# Varying a minibinder against Pandoraea nitrate reductase

The target is nitrate reductase from Pandoraea, possibly a single domain of it.

Target sequence: MHLYQRLPIFVFEIEACENLKYITMAIRFNLDRNGQHLSLADWQRLPYEARETLASCVPGDEDFAARLEEIARTHLGQEVARSVDPAPTAWQDANALPPGLLRQCELADLLPPDVGNWGTLTPFRRYVLAKLSRRDTLNHCFVPAMLEFGLAQTQAEL

Starting binder sequence: DKDKLFIEIFSDYVKAIKRIASLYENGKITKKRYNELSEIAYKSAEKKLKKHGLKSVQTVYAEWH

In silico complex, binder last:
């Protein structure tokens, strides 16, 4: 059974998250909500079962922070680091498109999405788009994510 | 523009997987056929990426990390 069929993993991240080699967007959401940081190197030091436990936490899981602390103590011999980079917060406003999202649309030659459709996204899906649109250069996962979430429409000449 | 080409190929893959998943969810294909079509879609995308000297999806995701 494919991981994305039983874990909160999007199509655009399936291949990258095969065997849970990389940290999923759901885990990133839970890390950001708790001000926690987990490096890729530390993630890859965890046994698979521990990685699957963390990846099974739904976005917003209230037990995530404590579970990560226990896993880090048990398998890494360390406390969980605190995040030093600000997490995106623009996704929290269901009534406004984040400016970074609009910049990525412009870079990608996409029409701006309807704000109503943005507002119907789950908070987690809005977070993902905000996370993928933080930089001034085109994020290679942004358009695929926009298409997966049903927000992308290429220009009519398509 | 290598970035635009990567995004086009990867986006086509995502669209293909979503369509295949819809066919399965609507009872139009079996789970076995779903897995076969999904593998074909993945291999087609990887072949196109390699043909144009572009990074793999896995590499791009890792760099985002």
């Amino acid at each position: 059974m494919h991981l994305y069929q039983r874990l909160p993993i999007f199509v655009f991240e399936i291949e990258a998250c095969e065997n849970l080699k990389y940290i999923t967007m759901a885990i990133r959401f839970n890390l950001d909500r708790n001000g926690q940081h987990l490096s890729l190197a530390d993630w890859q030091r965890l046994p698979y079962e521990a990685r699957e436990t963390l990846a099974s936490c739904v976005p917003g899981d209230e037990d995530f922070a404590a579970r990560l602390e226990e896993i880090a103590r048990t398998h890494l011999g360390q406390e969980v680091a605190r995040s030093v980079d600000p997490a995106p917060t623009a996704w929290q406003d269901a009534n406004a498109l984040p400016p970074g999202l609009l910049r990525q649309c412009e870079l990608a030659d996409l029409l701006p999405p309807d704000v109503g459709n943005w507002g119907t996204l789950t908070p987690f899906r809005r977070y993902v788009l905000a996370k993928l649109s933080r930089r001034d250069t085109l994020n290679h996962c942004f358009v695929p994510a926009m298409l997966e979430f049903g927000l992308a429409q290429t220009q009519a000449e398509l | 523009d290598k970035d635009k080409l990567f995004i086009e190929i990867f986006s086509d893959y995502v669209k293909a997987i979503k369509r295949i998943a819809s066919l399965y969810e609507n009872g139009k294909i079996t789970k076995k056929r779903y897995n076969e079509l999904s593998e074909i879609a993945y291999k087609s995308a990887e072949k196109k990426l390699k043909k144009h000297g572009l990074k793999s999806v896995q590499t791009v995701y890792a760099e985002w990390h």

Every structure and every change in binding described here comes from computation, and none has been measured.

Step 1. The binder mutation His65Gln is predicted to improve binding. At the binder's C-terminal tip, histidine touches only the target's Arg28. Glutamine still hydrogen-bonds to that arginine, and also bonds to the backbone of target Ile23 and rests against Tyr22. This wider reach may contribute to the gain, which comes even as binder Tyr34 loses its hold on target Tyr4. The variant becomes the reference, the best design so far, on which each following step is built and judged.

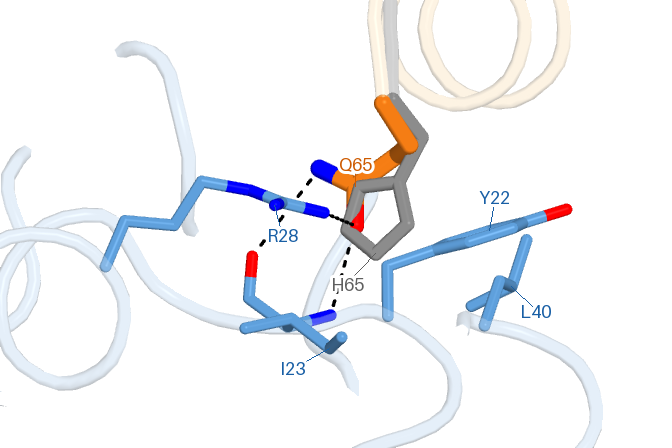
His65Gln, with the old side chain in gray, the new one in orange, and target Tyr22, Ile23, Arg28 and Leu40 in blue. These views use one predicted model apiece and draw its polar contacts as dashes; the discussion ignores those that don't recur across predictions.

Step 2. With Ile17Trp, in the binder's first helix, the design is expected to be a much weaker binder. Isoleucine makes a compact hydrophobic contact with target Val11. The tryptophan variant cannot be placed reliably on the target, so its contacts are unknown, but the large indole ring may simply not fit here. Ile17 stays.

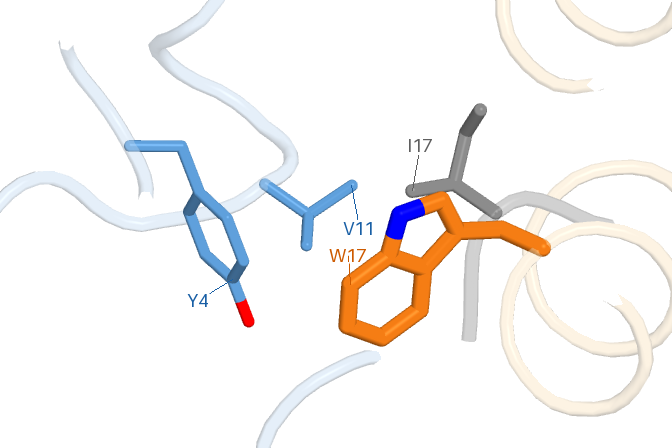
Ile17Trp beside target Tyr4 and Val11.

Step 3. Tyr24Thr/Tyr61Asn is predicted to impair binding severely. Binder Tyr24, in the first helix, only grazes target Gln5. Tyr61, in the third helix, lies against target Glu13, Ala16, Cys17 and Tyr22, and hydrogen-bonds to Glu13 and the Ile23 backbone. The variant yields no trustworthy bound structure. Losing the well-connected Tyr61 is the likelier cause, although the paired change cannot establish that, and neither mutation is kept.

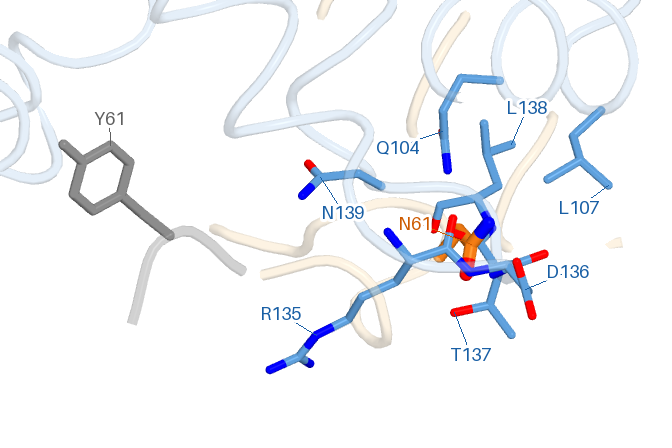
Tyr61Asn, with the variant overlaid on the reference pose and target Gln104, Leu107 and Arg135 through Asn139 drawn.

Step 4. Glu39Asn, in the second helix, is predicted to be harmless. The binder's glutamate only brushes target Met1, and the shorter, uncharged asparagine has no lasting contact at all. Binder Trp64 also slips away from target Arg28 at no apparent cost. Position 39 seems peripheral to the interface, and the reference is unchanged.

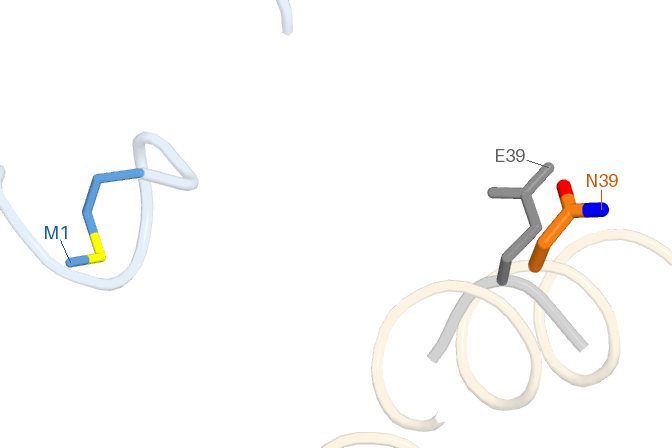
Glu39Asn near target Met1.

Step 5. Predicted binding holds steady with Ala62Lys in the third helix. Alanine already touches target Tyr22, and lysine keeps that contact while stretching to target Leu40. A long, flexible side chain gives up freedom when it settles on a surface, which may cancel the benefit of the extra reach. The reference keeps alanine.

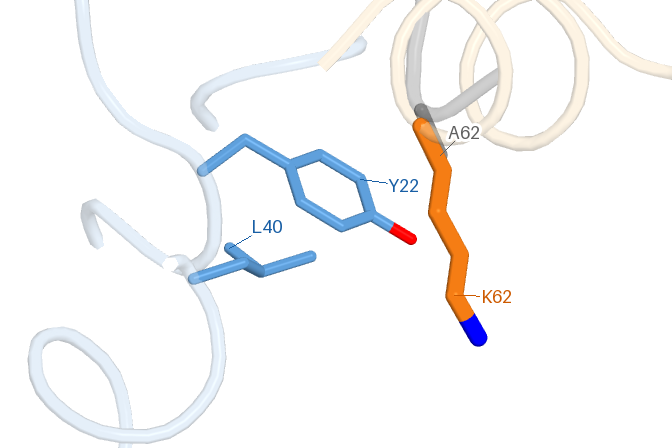
Ala62Lys with target Tyr22 and Leu40.

Step 6. Tyr42Phe is expected to leave binding about where it is. Either ring, projecting from the binder's second helix, leans on target Glu15. The mutation removes only the hydroxyl group, which suggests that this group adds little in the place where tyrosine holds it. The change is not carried forward.

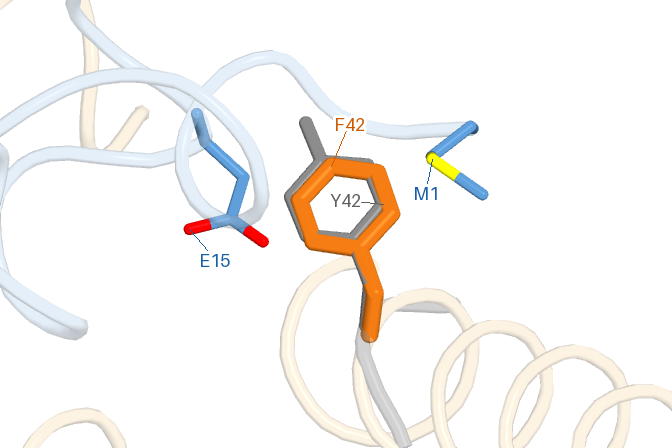
Tyr42Phe alongside target Met1 and Glu15.

Step 7. Tyr61His is predicted to be harmful. Histidine still touches target Ala16 and Tyr22 and finds a hydrogen bond to the Phe12 backbone, but it gives up tyrosine's bonds to Glu13 and Ile23 and its contact with Cys17. Nearby, binder Gln65 loses its own bond to target Ile23 while gaining contact with Leu40. The smaller ring apparently cannot span the site as tyrosine does, so Tyr61 remains.

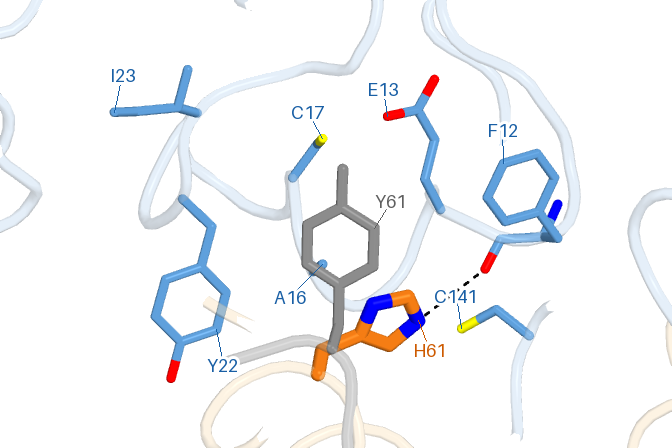
Tyr61His among target Phe12, Glu13, Ala16, Cys17, Tyr22, Ile23 and Cys141.

Step 8. Phe6Leu, early in the first helix, is expected to give a far weaker binder. The binder's phenylalanine lies against target His140, and with leucine there is no dependable model of the complex. Leucine is hydrophobic too, so the result hints that the size or flat aromatic face of phenylalanine matters next to the histidine ring. The mutation is dropped.

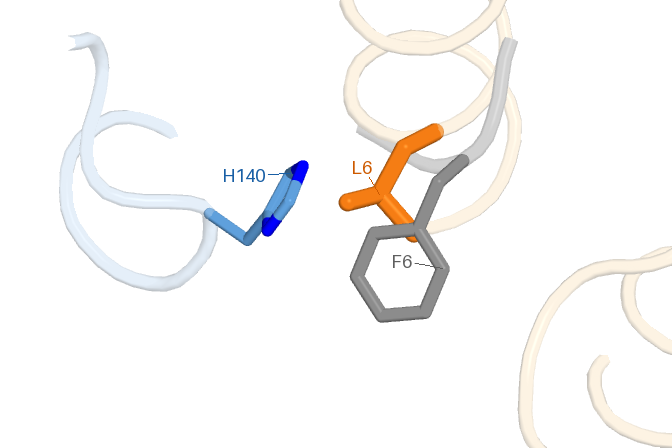
Phe6Leu next to target His140, with the variant overlaid on the reference pose.

Step 9. Lys15Leu, also in the first helix, is predicted to be helpful. Both side chains touch target Leu147, but leucine offers that nonpolar partner a branched hydrocarbon surface with no charge to keep solvated. The better chemical match plausibly explains the gain, and binder Tyr61 picks up a contact with target Phe12 as well. Leu15 joins Gln65 in the reference.

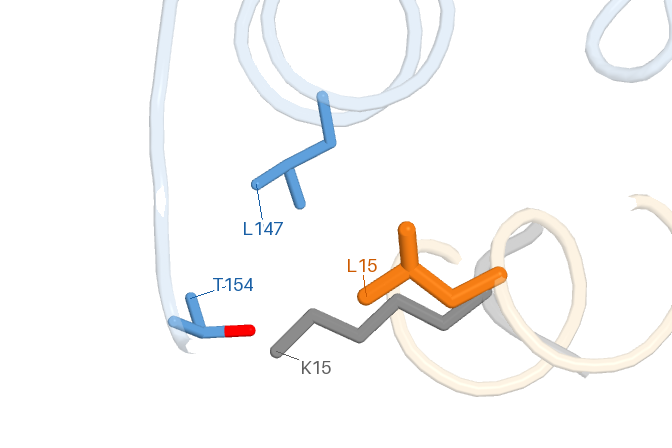
Lys15Leu with target Leu147 and Thr154.

Step 10. One helical turn along, Lys18Leu is predicted to improve binding. The binder's lysine rests on target Glu148 and hydrogen-bonds to its backbone. Leucine gives up that bond, stays against Glu148 and also reaches target Val11. Extending the helix's hydrophobic face seems to outweigh both the lost bond and the loss of the contact between binder Tyr61 and target Phe12. This variant is the new reference.

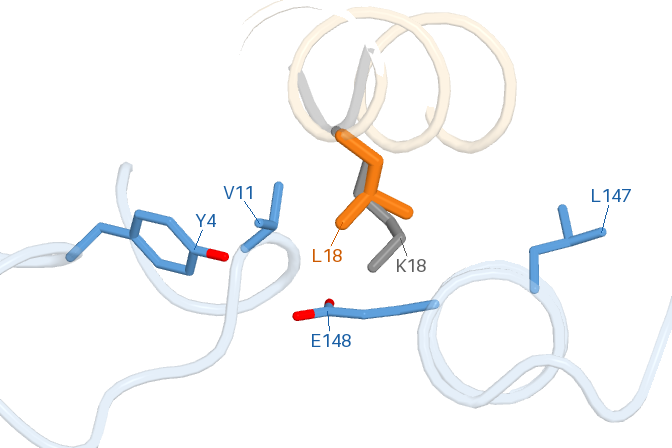
Lys18Leu amid target Tyr4, Val11, Leu147 and Glu148.

Step 11. Phe10Trp is predicted to be neutral. In the first helix, phenylalanine sits against target Phe12 and Pro144. Tryptophan keeps Pro144, touches Glu15, and exchanges the packing against Phe12 for a hydrogen bond to its backbone. Elsewhere, binder Val14 meets target Glu148, and binder Gln65 adds contacts with target Tyr22 and Arg28. The contacts do not explain why these additions bring no gain, and Phe10 is retained.

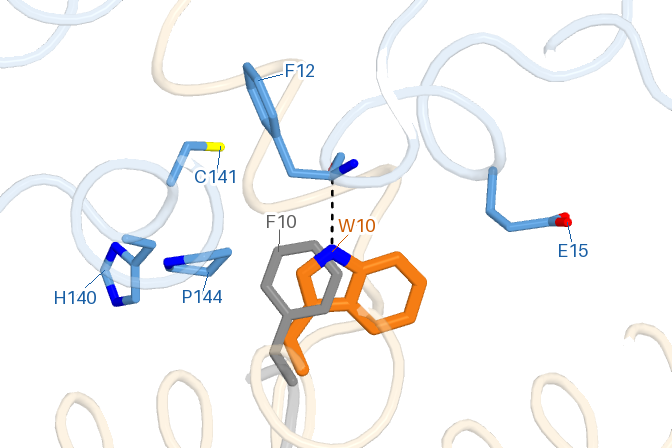
Phe10Trp with target Phe12, Glu15, His140, Cys141 and Pro144.

Step 12. The Gln58Phe/Gln65Met variant is expected to be a weaker binder. In the third helix, Gln58 hydrogen-bonds to the backbone of target Glu15, whereas phenylalanine only lies across Glu15, Ala16 and Glu18. At the binder's tip, methionine still touches target Arg28 but loses glutamine's bonds to it and to Ile23. Other contacts shift too, including a restored bond from binder Tyr34 to target Tyr4. Trading polar bonds for nonpolar contact may be the cost, but neither mutation can be blamed alone, and both are discarded.

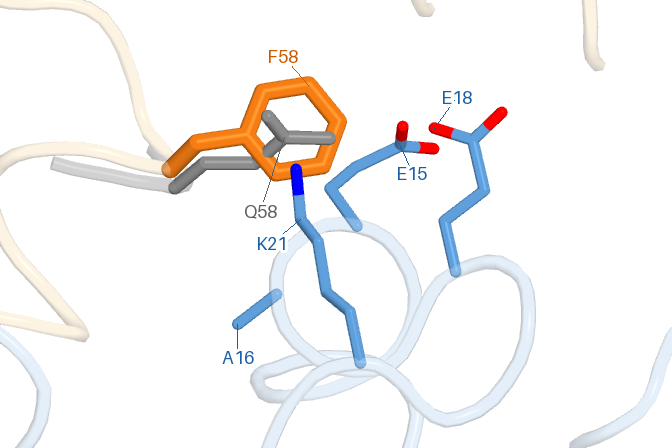
Gln58Phe beside target Glu15, Ala16, Glu18 and Lys21.

Step 13. Gln65Tyr makes no real difference to predicted binding. Glutamine's hydrogen bonds to target Ile23 and Arg28 disappear, while the backbone of the new tyrosine bonds to target Arg134 and binder Tyr61 comes against target Arg28. The binder's tip evidently has more than one workable arrangement, so glutamine's particular bonds do not look essential. The reference keeps Gln65.

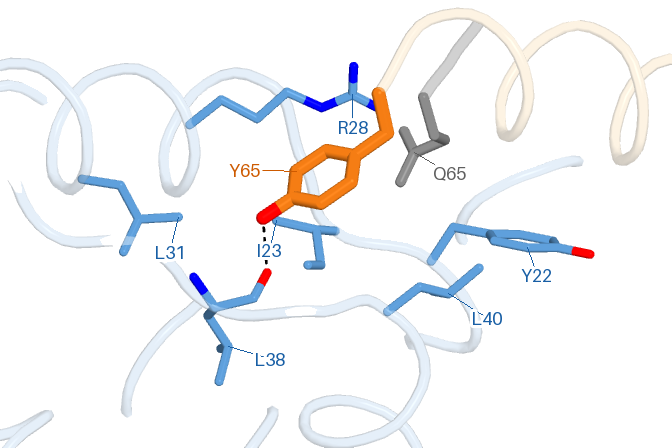
Gln65Tyr with target Tyr22, Ile23, Arg28, Leu31, Leu38 and Leu40.

Step 14. Tyr34Lys, in the second helix, is predicted to be harmless. Tyrosine rests against target Gln5, while lysine only skims Tyr4 and Gln5, and binder Leu15 gains a contact with target Thr154. This edge of the interface appears to contribute little. With nothing gained overall, Tyr34 stays.

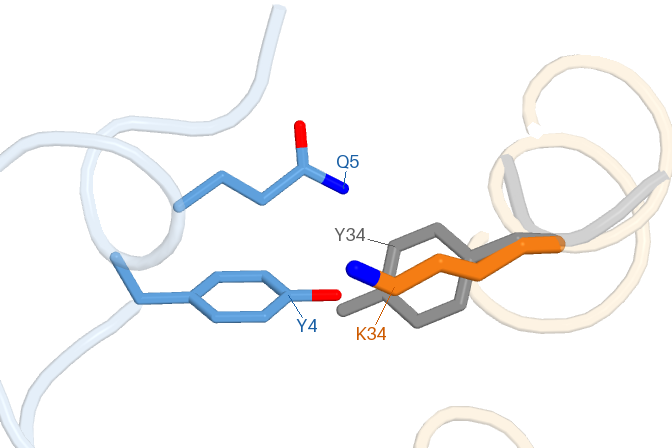
Tyr34Lys near target Tyr4 and Gln5.

Step 15. Tyr42Ser/Trp64Ile is expected to make a stronger binder. Where the ring of binder Tyr42 leans on target Glu15, the small serine forms a hydrogen bond, a natural pairing of hydroxyl and carboxylate. At the end of the third helix, isoleucine leaves tryptophan's partners, target Met25 and Leu132, for Cys141. Binder Val57 also meets target Glu15, and binder Gln65 adds contact with target Tyr22 and a bond from its own backbone to Arg28. Either mutation or both could be responsible, and they enter the reference together.

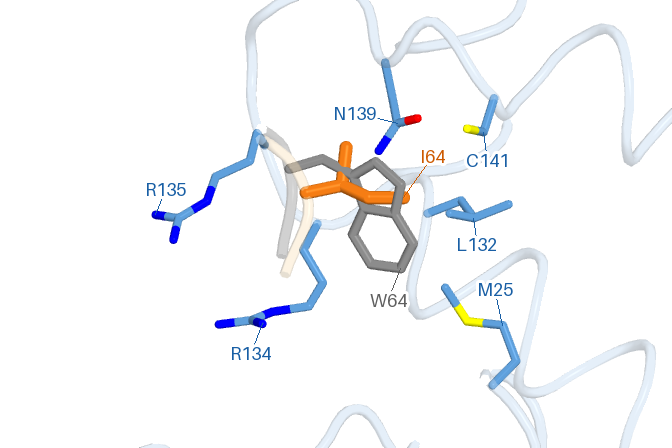
Trp64Ile among target Met25, Leu132, Arg134, Arg135, Asn139 and Cys141.

Step 16. Tyr24Phe/Ile64Lys is predicted to impair binding. Neither ring at binder position 24 stays in touch with the target. At 64, lysine meets target Asn139 in place of Cys141, and neighboring Gln65 loses its contact with target Tyr22 and its backbone bond to Arg28. This points toward the charged lysine being a poor substitute for a hydrophobic side chain, though an effect of Tyr24Phe cannot be excluded. The reference stands.

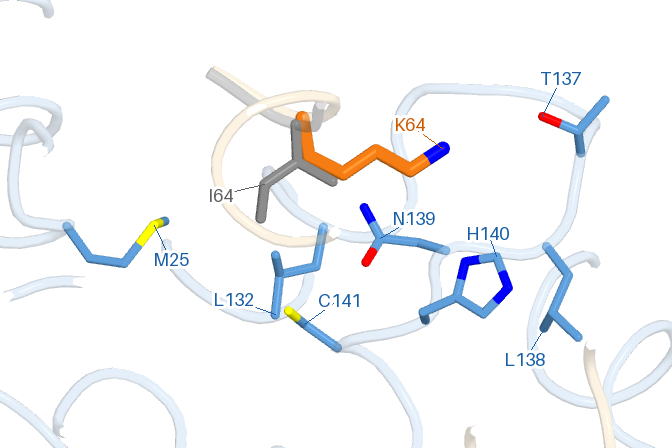
Ile64Lys with target Met25, Leu132 and Thr137 through Cys141.

Step 17. Phe6Val is predicted to be very harmful. Valine still touches target His140, so the identity of the partner does not account for the drop. Taken with the leucine result in step 8, it suggests that a smaller aliphatic side chain cannot replace the broad ring, whether in covering the histidine or in supporting the binder's own fold. Phe6 is kept.

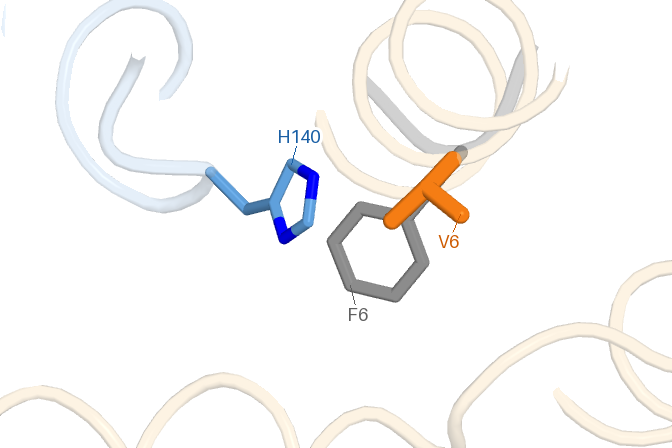
Phe6Val next to target His140.

Step 18. With Tyr61Phe, the design is expected to be a weaker binder. The ring remains against target Glu13, Ala16 and Tyr22 and trades Cys17 for Phe12 and Cys141, but the hydrogen bonds to Glu13 and the Ile23 backbone are gone. Binder Gln58 and Gln65 also lose close packing with target Glu15 and Arg28, respectively. Since histidine falls short here too, the site probably needs a hydroxyl held at tyrosine's full length. Tyr61 stays.

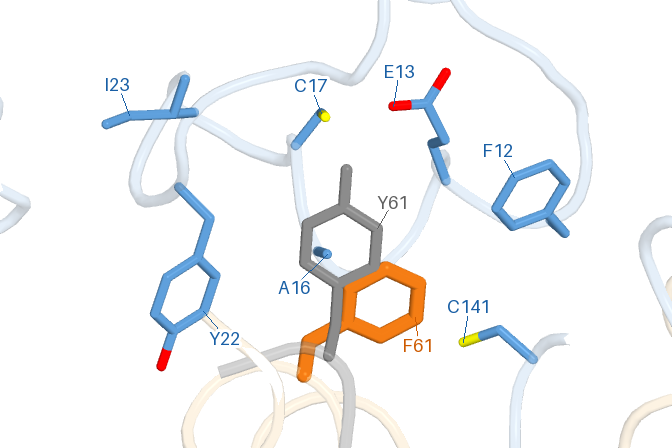
Tyr61Phe among target Phe12, Glu13, Ala16, Cys17, Tyr22, Ile23 and Cys141.

The best design of the series is the reference from step 15. It carries His65Gln/Lys15Leu/Lys18Leu/Tyr42Ser/Trp64Ile, has a confidently modelled interface, and is expected to be a far stronger binder than the starting design.

Final binder sequence: DKDKLFIEIFSDYVLAILRIASLYENGKITKKRYNELSEIASKSAEKKLKKHGLKSVQTVYAEIQ

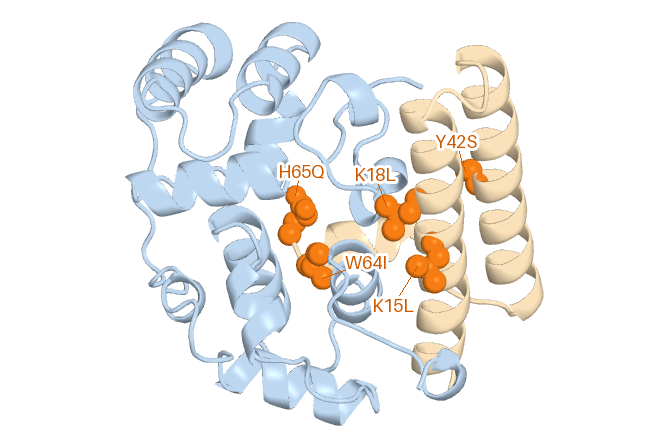
The whole final complex, with the target in pale blue, the binder in pale orange, and side chains that differ from the start as orange spheres.

Against this target, the predictions favor a first helix with a long hydrophobic face. Binder Phe6 lies on target His140, Phe10 on target Phe12 and Pro144, and Ile17 on target Val11. Leucine is preferred to lysine at binder positions 15 and 18, where it meets target Leu147 and Val11, respectively. Size has to be judged site by site, since tryptophan is tolerated at position 10 but strongly disfavored at 17.

On the other helices, the predictions favor well-placed hydrogen bonds alongside packing. Binder position 61 calls for tyrosine, whose ring and hydroxyl engage target Glu13, Tyr22 and Ile23. Serine at 42, bonding to target Glu15, and isoleucine at 64, against target Cys141, are supported as a pair. At 65, glutamine fares better than histidine, and tyrosine does about as well as glutamine. Binder positions 34, 39 and 62 are indifferent to the substitutions tried.

The changes to avoid, by these predictions, are smaller aliphatic residues at binder position 6, a bulky ring at 17, and replacements for Tyr61. Lysine at 64 and nonpolar replacements for Gln58 and Gln65 also look unfavorable, though that evidence comes only from paired mutations.